Q: The target is a TPM domain-containing protein from Gammaproteobacteria: MANRYLCNLFTTRWSLTRHFGTKVLRAIELAVRDSEQQHSGELRFAIEASLDFPALLRGTTARDRAIEAFSQLRTWDTEANNGVLIYLLLSEHDIEIVADRGYTGKVTHAEWQDVCRHMKDQYSAGHFEAGSLEGIELVTQLIRRHFPRSSDDVNELPDKPVIL

The starting minibinder is: QEYELKILILAILVRKQIEEYIEKVEENKKENGENDEKVEEDVEEYKKKIEEYSELILKAIEEGDYEKAFILINELLSSVLLQ

In silico complex, binder last:
């Protein structure tokens, strides 16, 4: 209990910029752009340094925040319901993947969780850029399996990672 | 425990002090630009001290040593943030 409050209170926007500086964020943006050239789905990447104190008091989970972020970023706004959000809560090294209804019956929860586990392992080892890029590639493979690109596809959502 | 609440209150104060310092640093950059490498070195050392204490405090909490965590957070507040 106290550990969760303290790790969130001690993770500041400086903590975020230390690991996700301009060059890392640009690399993520380019990886998302490259991903979307390989499929007809949409991919977003969101990073949050920590939860605020009211959210901690309510018992808000990283999953709860990821679902809220999915809605806030309009990741649902795709024709084929095939948007995917990768959400990172830096304070807890917690990654959540929120996938829209187009993946129901196509990609299992275990498959998404395997990607999250890989990214968490990389972040815990201090490999924030590599972990992020590898996560994007793994998610890309899952998207492409079910929503391959056609020559007429248009990017429906922004590629730039969002700092929440 | 009686230490847990005190530690939380101090952590909230520490967070507020850090945010105020960040605001002052950002205002100085906006007004004067980034023209003094010694100032930037001072800011980086400030960041490192905060991170070092945070890691020690969190480790003490994980080990159940709330008295040590309390001592460390008071040291952080008095020696680093009140300058």
């Amino acid at each position: 209990m106290a550990n969760r409050y303290l790790c969130n209170l001690f993770t500041t926007r400086w903590s975020l910029t230390r690991h996700f500086g301009t060059k890392v964020l640009r690399a993520i943006e380019l990886a998302v752009r490259d991903s979307e050239q390989q499929h007809s789905g949409e991919l977003r990447f969101a990073i949050e340094a920590s939860l605020d104190f009211p959210a901690l008091l309510r018992g808000t989970t990283a999953r709860d925040r990821a679902i809220e972020a999915f809605s806030q970023l309009r990741t649902w706004d795709t024709e084929a319901n095939n948007g995917v959000l990768i959400y990172l809560l830096l304070s807890e090294h917690d990654i959540e993947i929120v996938a829209d209804r187009g993946y129901t019956g196509k990609v299992t929860h275990a498959e998404w969780q395997d990607v999250c586990r890989h990214m968490k392992d990389q972040y815990s080892a201090g490999h924030f850029e590599a972990g992020s890029l590898e996560g994007i590639e793994l998610v890309t493979q899952l998207i492409r399996r079910h929503f391959p690109r056609s020559s007429d596809d248009v990017n429906e959502l922004p590629d730039k990672p969002v700092i929440l | 425990q009686e230490y847990e609440l005190k530690i939380l209150i101090l952590a909230i104060l520490v967070r507020k002090q850090i945010e105020e310092y960040i605001e002052k640093v950002e205002e100085n950059k906006k007004e004067n630009g980034e023209n003094d490498e010694k100032v930037e070195e001072d800011v980086e050392e400030y960041k490192k001290k905060i991170e070092e204490y945070s890691e020690l405090i969190l480790k003490a909490i994980e080990e159940g040593d709330y008295e040590k965590a309390f001592i460390l957070i008071n040291e952080l507040l008095s020696s680093v943030l009140l300058q």

A: All structures and binding changes here are computed predictions, not measurements.

Q: The binder's Lys47, in helix 2, rests against target Trp14. What is the expected binding outcome of Lys47Met?

A: Probably improved binding, so this candidate becomes the running best. Met47 touches both Trp14 and Arg18 of the target. Methionine likely suits the aromatic ring while removing a positive charge near the arginine.

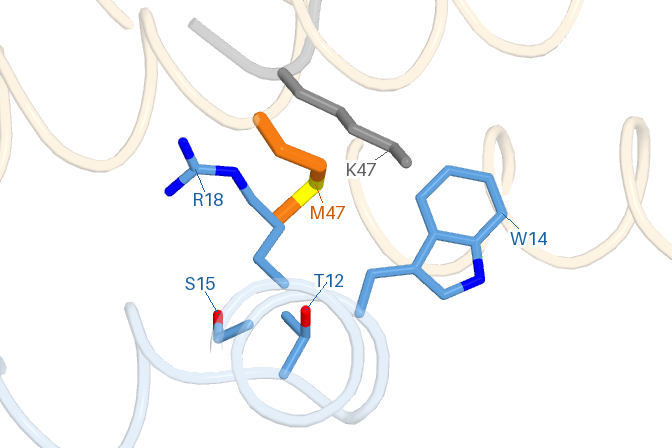
Lys47Met near target Trp14 and Arg18, with the old side chain gray, the new one orange and target residues blue. Each close-up shows one of several predicted models, with close polar atoms joined by dashes; the description keeps to bonds found in a majority of the models.

Q: In helix 1, Ala11 touches target Phe10, and Arg15 hydrogen-bonds to the target backbone at Asn8, Leu9 and Thr11. In helix 2, Glu44 salt-bridges target Arg18. What does Ala11Met + Arg15Gln + Glu44Tyr do to affinity?

A: It lowers predicted affinity sharply, leaving no reliable binding pose. Losing Arg15's hydrogen bonds or Glu44's charge could explain this, as could crowding by methionine.

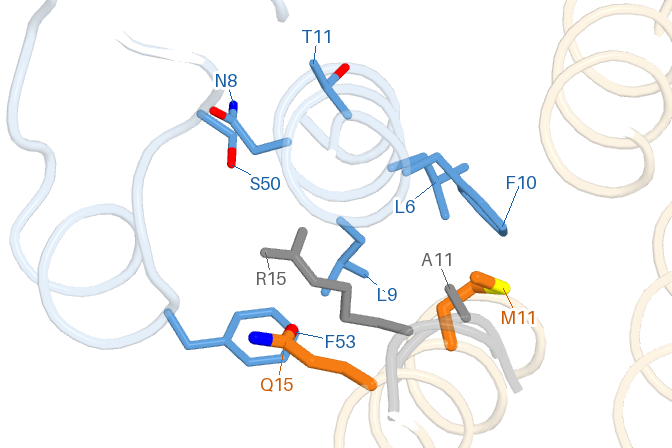
Arg15Gln and Ala11Met near target Asn8, Leu9, Phe10 and Thr11.

Q: Ile57, in helix 2, lies against target Phe10. How does Ile57Thr change binding?

A: It erodes predicted binding. Thr57 makes no lasting target contact, and helix 1 slips off target Trp14. Threonine is probably too small and polar to cover Phe10.

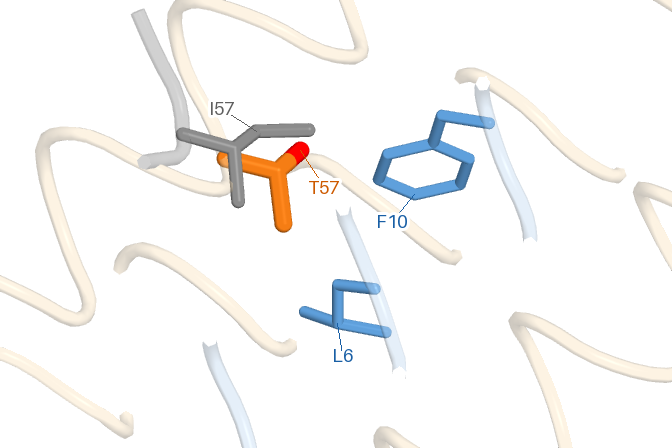
Ile57Thr near target Leu6 and Phe10.

Q: Ile7, in helix 1, touches target Leu6, Arg15 holds the target backbone, and Glu51, in helix 2, bonds to target Arg18 and His19. Does Ile7Val + Arg15Tyr + Glu51Phe make a weaker binder?

A: Yes, a far weaker one is predicted, and its placement is uncertain. Aromatic rings probably cannot replace the charged side chains' bonds, though no substitution can be blamed alone.

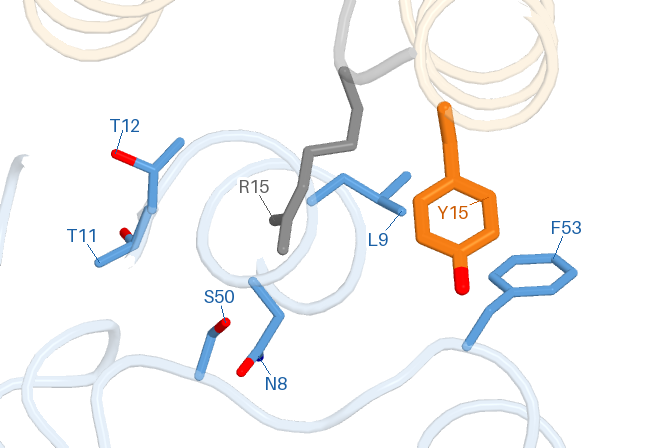
Arg15Tyr near target Asn8, Leu9, Thr11 and Thr12.

Q: Leu58, in helix 2, meets target Asn3, Leu6 and Cys7. Is binding gained or reduced with Leu58Thr?

A: Reduced, in the prediction. Thr58 only grazes target Asn3 and Leu6, and binder Ile7 and Ile57 lose their contacts. This patch seems to need a larger hydrophobic side chain.

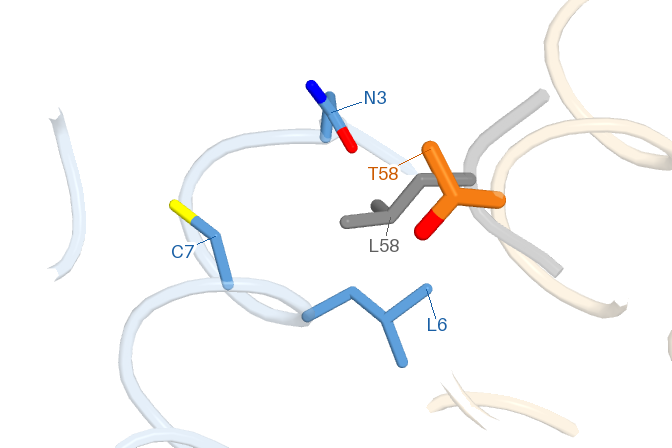
Leu58Thr near target Asn3, Leu6 and Cys7.

Q: Ser54, in helix 2, sits against target Phe10. Is Ser54Val going to bind worse?

A: No, about equally by prediction, so the running best stands. Val54 keeps the Phe10 contact, suggesting there is room for it. Elsewhere, gains at target Leu9, Thr12 and Ser50 may offset losses at Trp14 and Asn3.

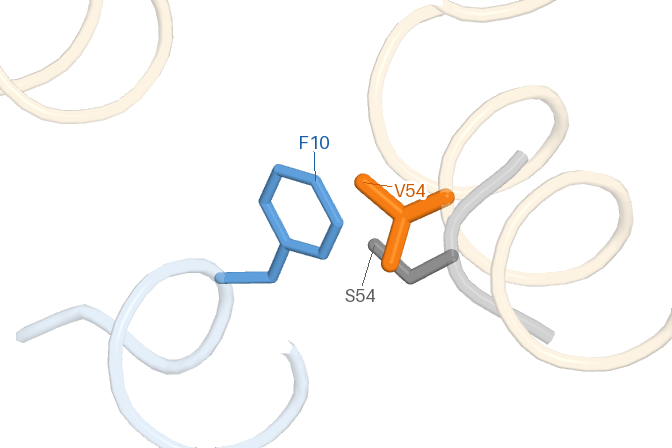
Ser54Val beside target Phe10.

Q: Glu44 and Glu51 pair with target Arg18, while Leu76, in helix 3, touches target Phe10. What is the expected outcome of Glu44Asp + Glu51Asn + Leu76Tyr?

A: Probably greatly diminished binding, with no dependable pose. Asparagine removes a charge facing Arg18, and tyrosine may crowd Phe10, but their effects cannot be separated.

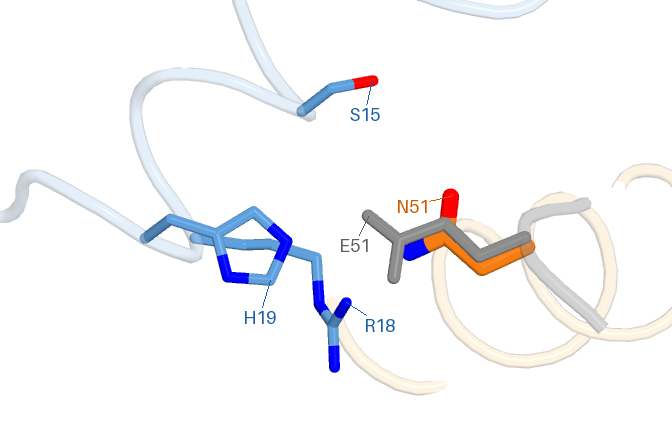
Glu51Asn, overlaid on the earlier design's pose, near target Ser15, Arg18 and His19.

Q: Ile22, in helix 1, touches target Thr12 and Trp14. In helix 2, Ile50 brushes target Phe10 and Glu51 pairs with target Arg18. What does Ile22Tyr + Ile50Val + Glu51Asn do to affinity?

A: It lowers predicted affinity. Tyr22 keeps only Trp14, Val50 loses its hold, and Asn51 hardly reaches Arg18. Glu44's salt bridge also goes, so weaker charge pairing plausibly contributes.

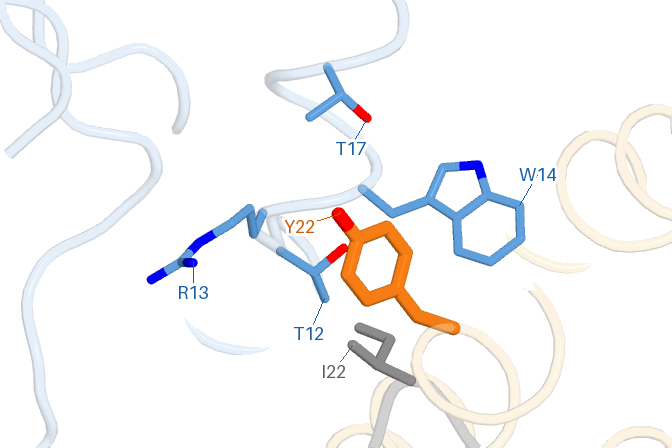
Ile22Tyr near target Thr12, Arg13 and Trp14.

Q: Ile7 touches target Leu6, Ile61 in helix 2 skims target Asn3 and Leu6, and Ile73 in helix 3 meets target Phe10. How does Ile7Val + Ile61Leu + Ile73Ala change binding?

A: It severely erodes predicted binding. Val7 and Leu61 both contact Leu6, but Ala73 leaves Phe10, and binder Tyr21 and Val25 leave target Trp14. Alanine may loosen the binder's core, though the contacts alone don't explain so large a drop.

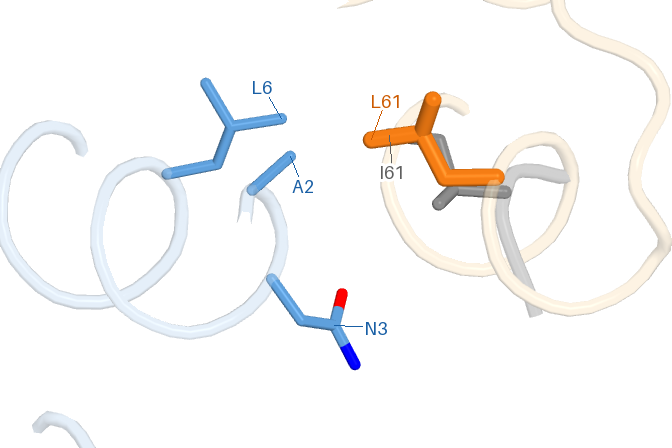
Ile61Leu near target Ala2, Asn3 and Leu6.

Q: Glu51 salt-bridges target Arg18 and hydrogen-bonds to target His19. Does Glu51Arg make a weaker binder?

A: Yes, a weaker binder is predicted. Arg51 still touches Arg18, but attraction likely turns into repulsion. Helix 1 also loses contacts with target Trp14.

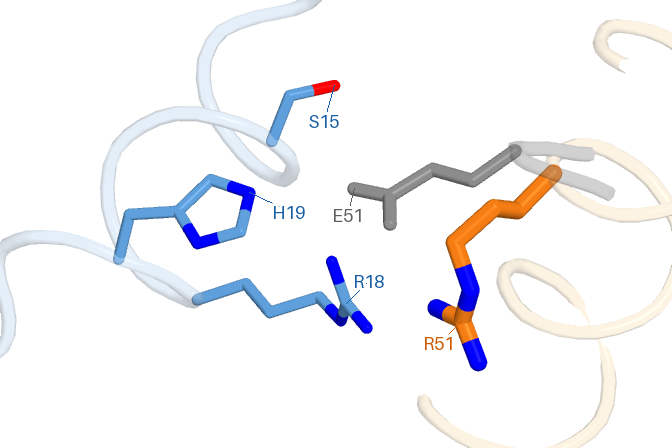
Glu51Arg near target Ser15, Arg18 and His19.

Q: Ser54 rests on target Phe10. Is binding gained or reduced with Ser54Gly?

A: Predicted binding is reduced. Gly54 scarcely meets Phe10, and binder Ala11, Tyr21 and Val25 lose target contacts. Glycine may leave a gap and make the helix more flexible.

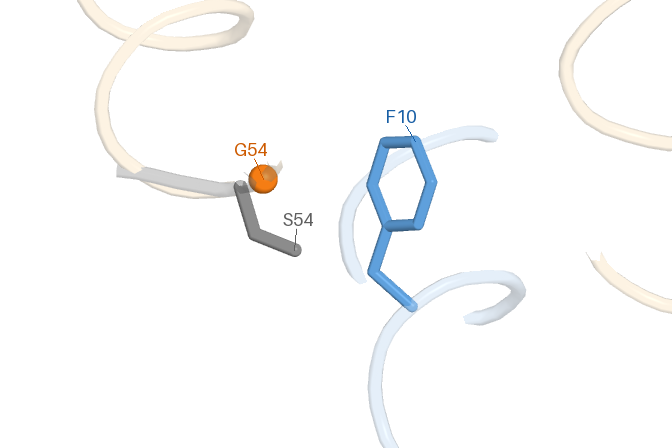
Ser54Gly beside target Phe10.

Q: Glu23, in helix 1, has no stable target contact, Glu44 pairs with target Arg18, and Ile73 touches target Phe10. Is Glu23Asp + Glu44Asp + Ile73Val going to bind worse?

A: No, it is predicted to bind better and becomes the running best. Asp23 salt-bridges target Arg13, while Asp44 keeps the Arg18 bridge and adds a backbone hydrogen bond with it. These gains may outweigh Val73 losing Phe10.

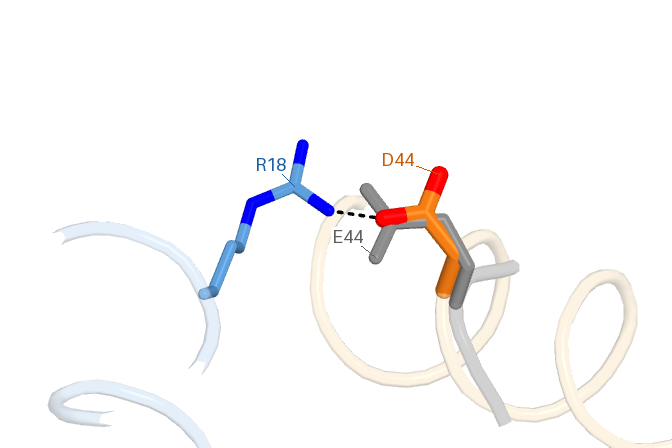
Glu44Asp beside target Arg18.

Q: Glu20, in helix 1, makes no regular target contact, Glu51 bonds to target Arg18 and His19, and Ile61 touches target Leu6. What is the expected outcome of Glu20Lys + Glu51Asp + Ile61Val?

A: Probably unchanged binding, so the running best stays. Lys20 remains unengaged, Val61 makes only glancing contacts, and Asp44 loses its salt bridge. Asp51 gives up His19 but still pairs with Arg18, which may be what matters most there.

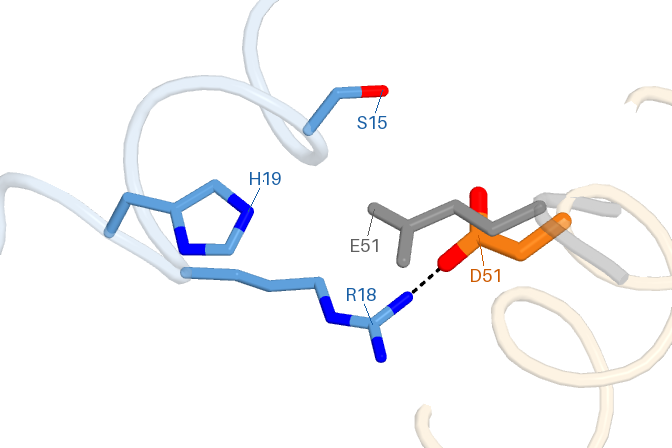
Glu51Asp near target Ser15, Arg18 and His19.

Q: In helix 2, Lys48 grazes target Arg18, Ser54 touches target Phe10, and Leu58 meets target Asn3, Leu6 and Cys7. What does Lys48Leu + Ser54Gly + Leu58Ile do to affinity?

A: Nothing meaningful; predicted affinity holds steady, and the candidate is set aside. Leu48 lies against target Trp14 and Arg18, Ile58 keeps Leu6 and Cys7, and Gly54 only brushes Phe10. Since glycine hurt on its own earlier, Leu48's new contacts may be compensating.

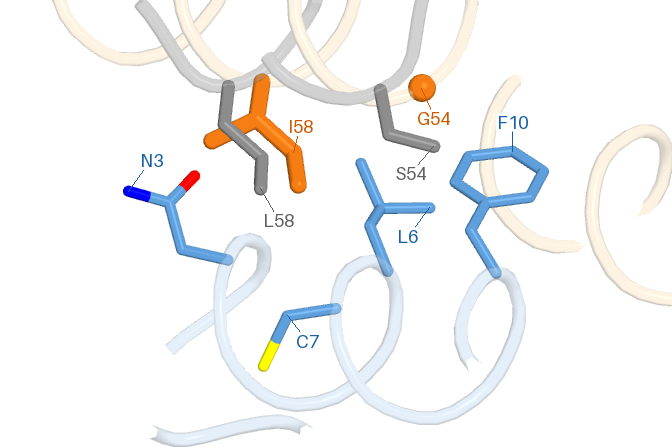
Leu58Ile and Ser54Gly near target Asn3, Leu6, Cys7 and Phe10.

Q: In helix 2, Val43 touches target Trp14, Asp44 pairs with target Arg18, and Lys48 grazes that arginine. How does Val43Met + Asp44Glu + Lys48Asp change binding?

A: It boosts predicted binding, giving a new running best. Met43 stays on Trp14, the restored Glu44 keeps both bonds with Arg18, and Asp48 adds a salt bridge to it. Reversing that charge is a plausible cause, though it is not tried alone.

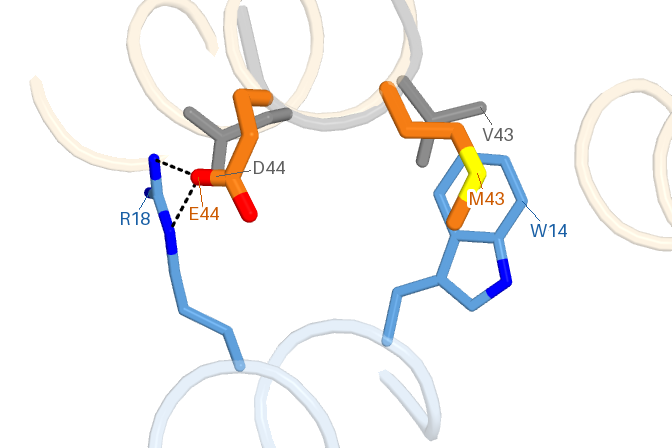
Asp44Glu and Val43Met near target Trp14 and Arg18.

Q: Which design is best overall?

A: That last candidate, predicted to bind far better than the start. It carries Glu23Asp + Val43Met + Lys47Met + Lys48Asp + Ile73Val: QEYELKILILAILVRKQIEEYIDKVEENKKENGENDEKVEEDMEEYMDKIEEYSELILKAIEEGDYEKAFILVNELLSSVLLQ

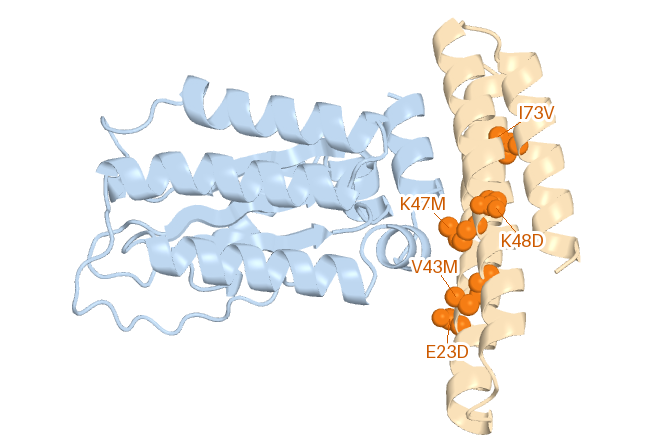
The final complex, with the target pale blue, the binder pale orange and side chains that differ from the start as orange spheres.

Q: What does this target want from a binder?

A: The predictions favor hydrophobic cover for its exposed nonpolar residues. Binder Ile7, Leu58 and Ile61 cover target Leu6; Ala11, Ile57 and Leu76 surround target Phe10; and Tyr21, Ile22, Val25, Met43 and Met47 enclose target Trp14. Binder position 54 accepts serine or valine.

They also favor acids facing the target's arginines, with binder positions 19, 23 and 26 at Arg13, and 44, 48 and 51 at Arg18. Binder Arg15 appears worth keeping for its hydrogen bonds to the target backbone, although it is only ever replaced alongside other residues.

The predictions argue against positive charge beside target Arg18, losing the acid at binder position 51, threonine at 57 or 58, and glycine alone at 54.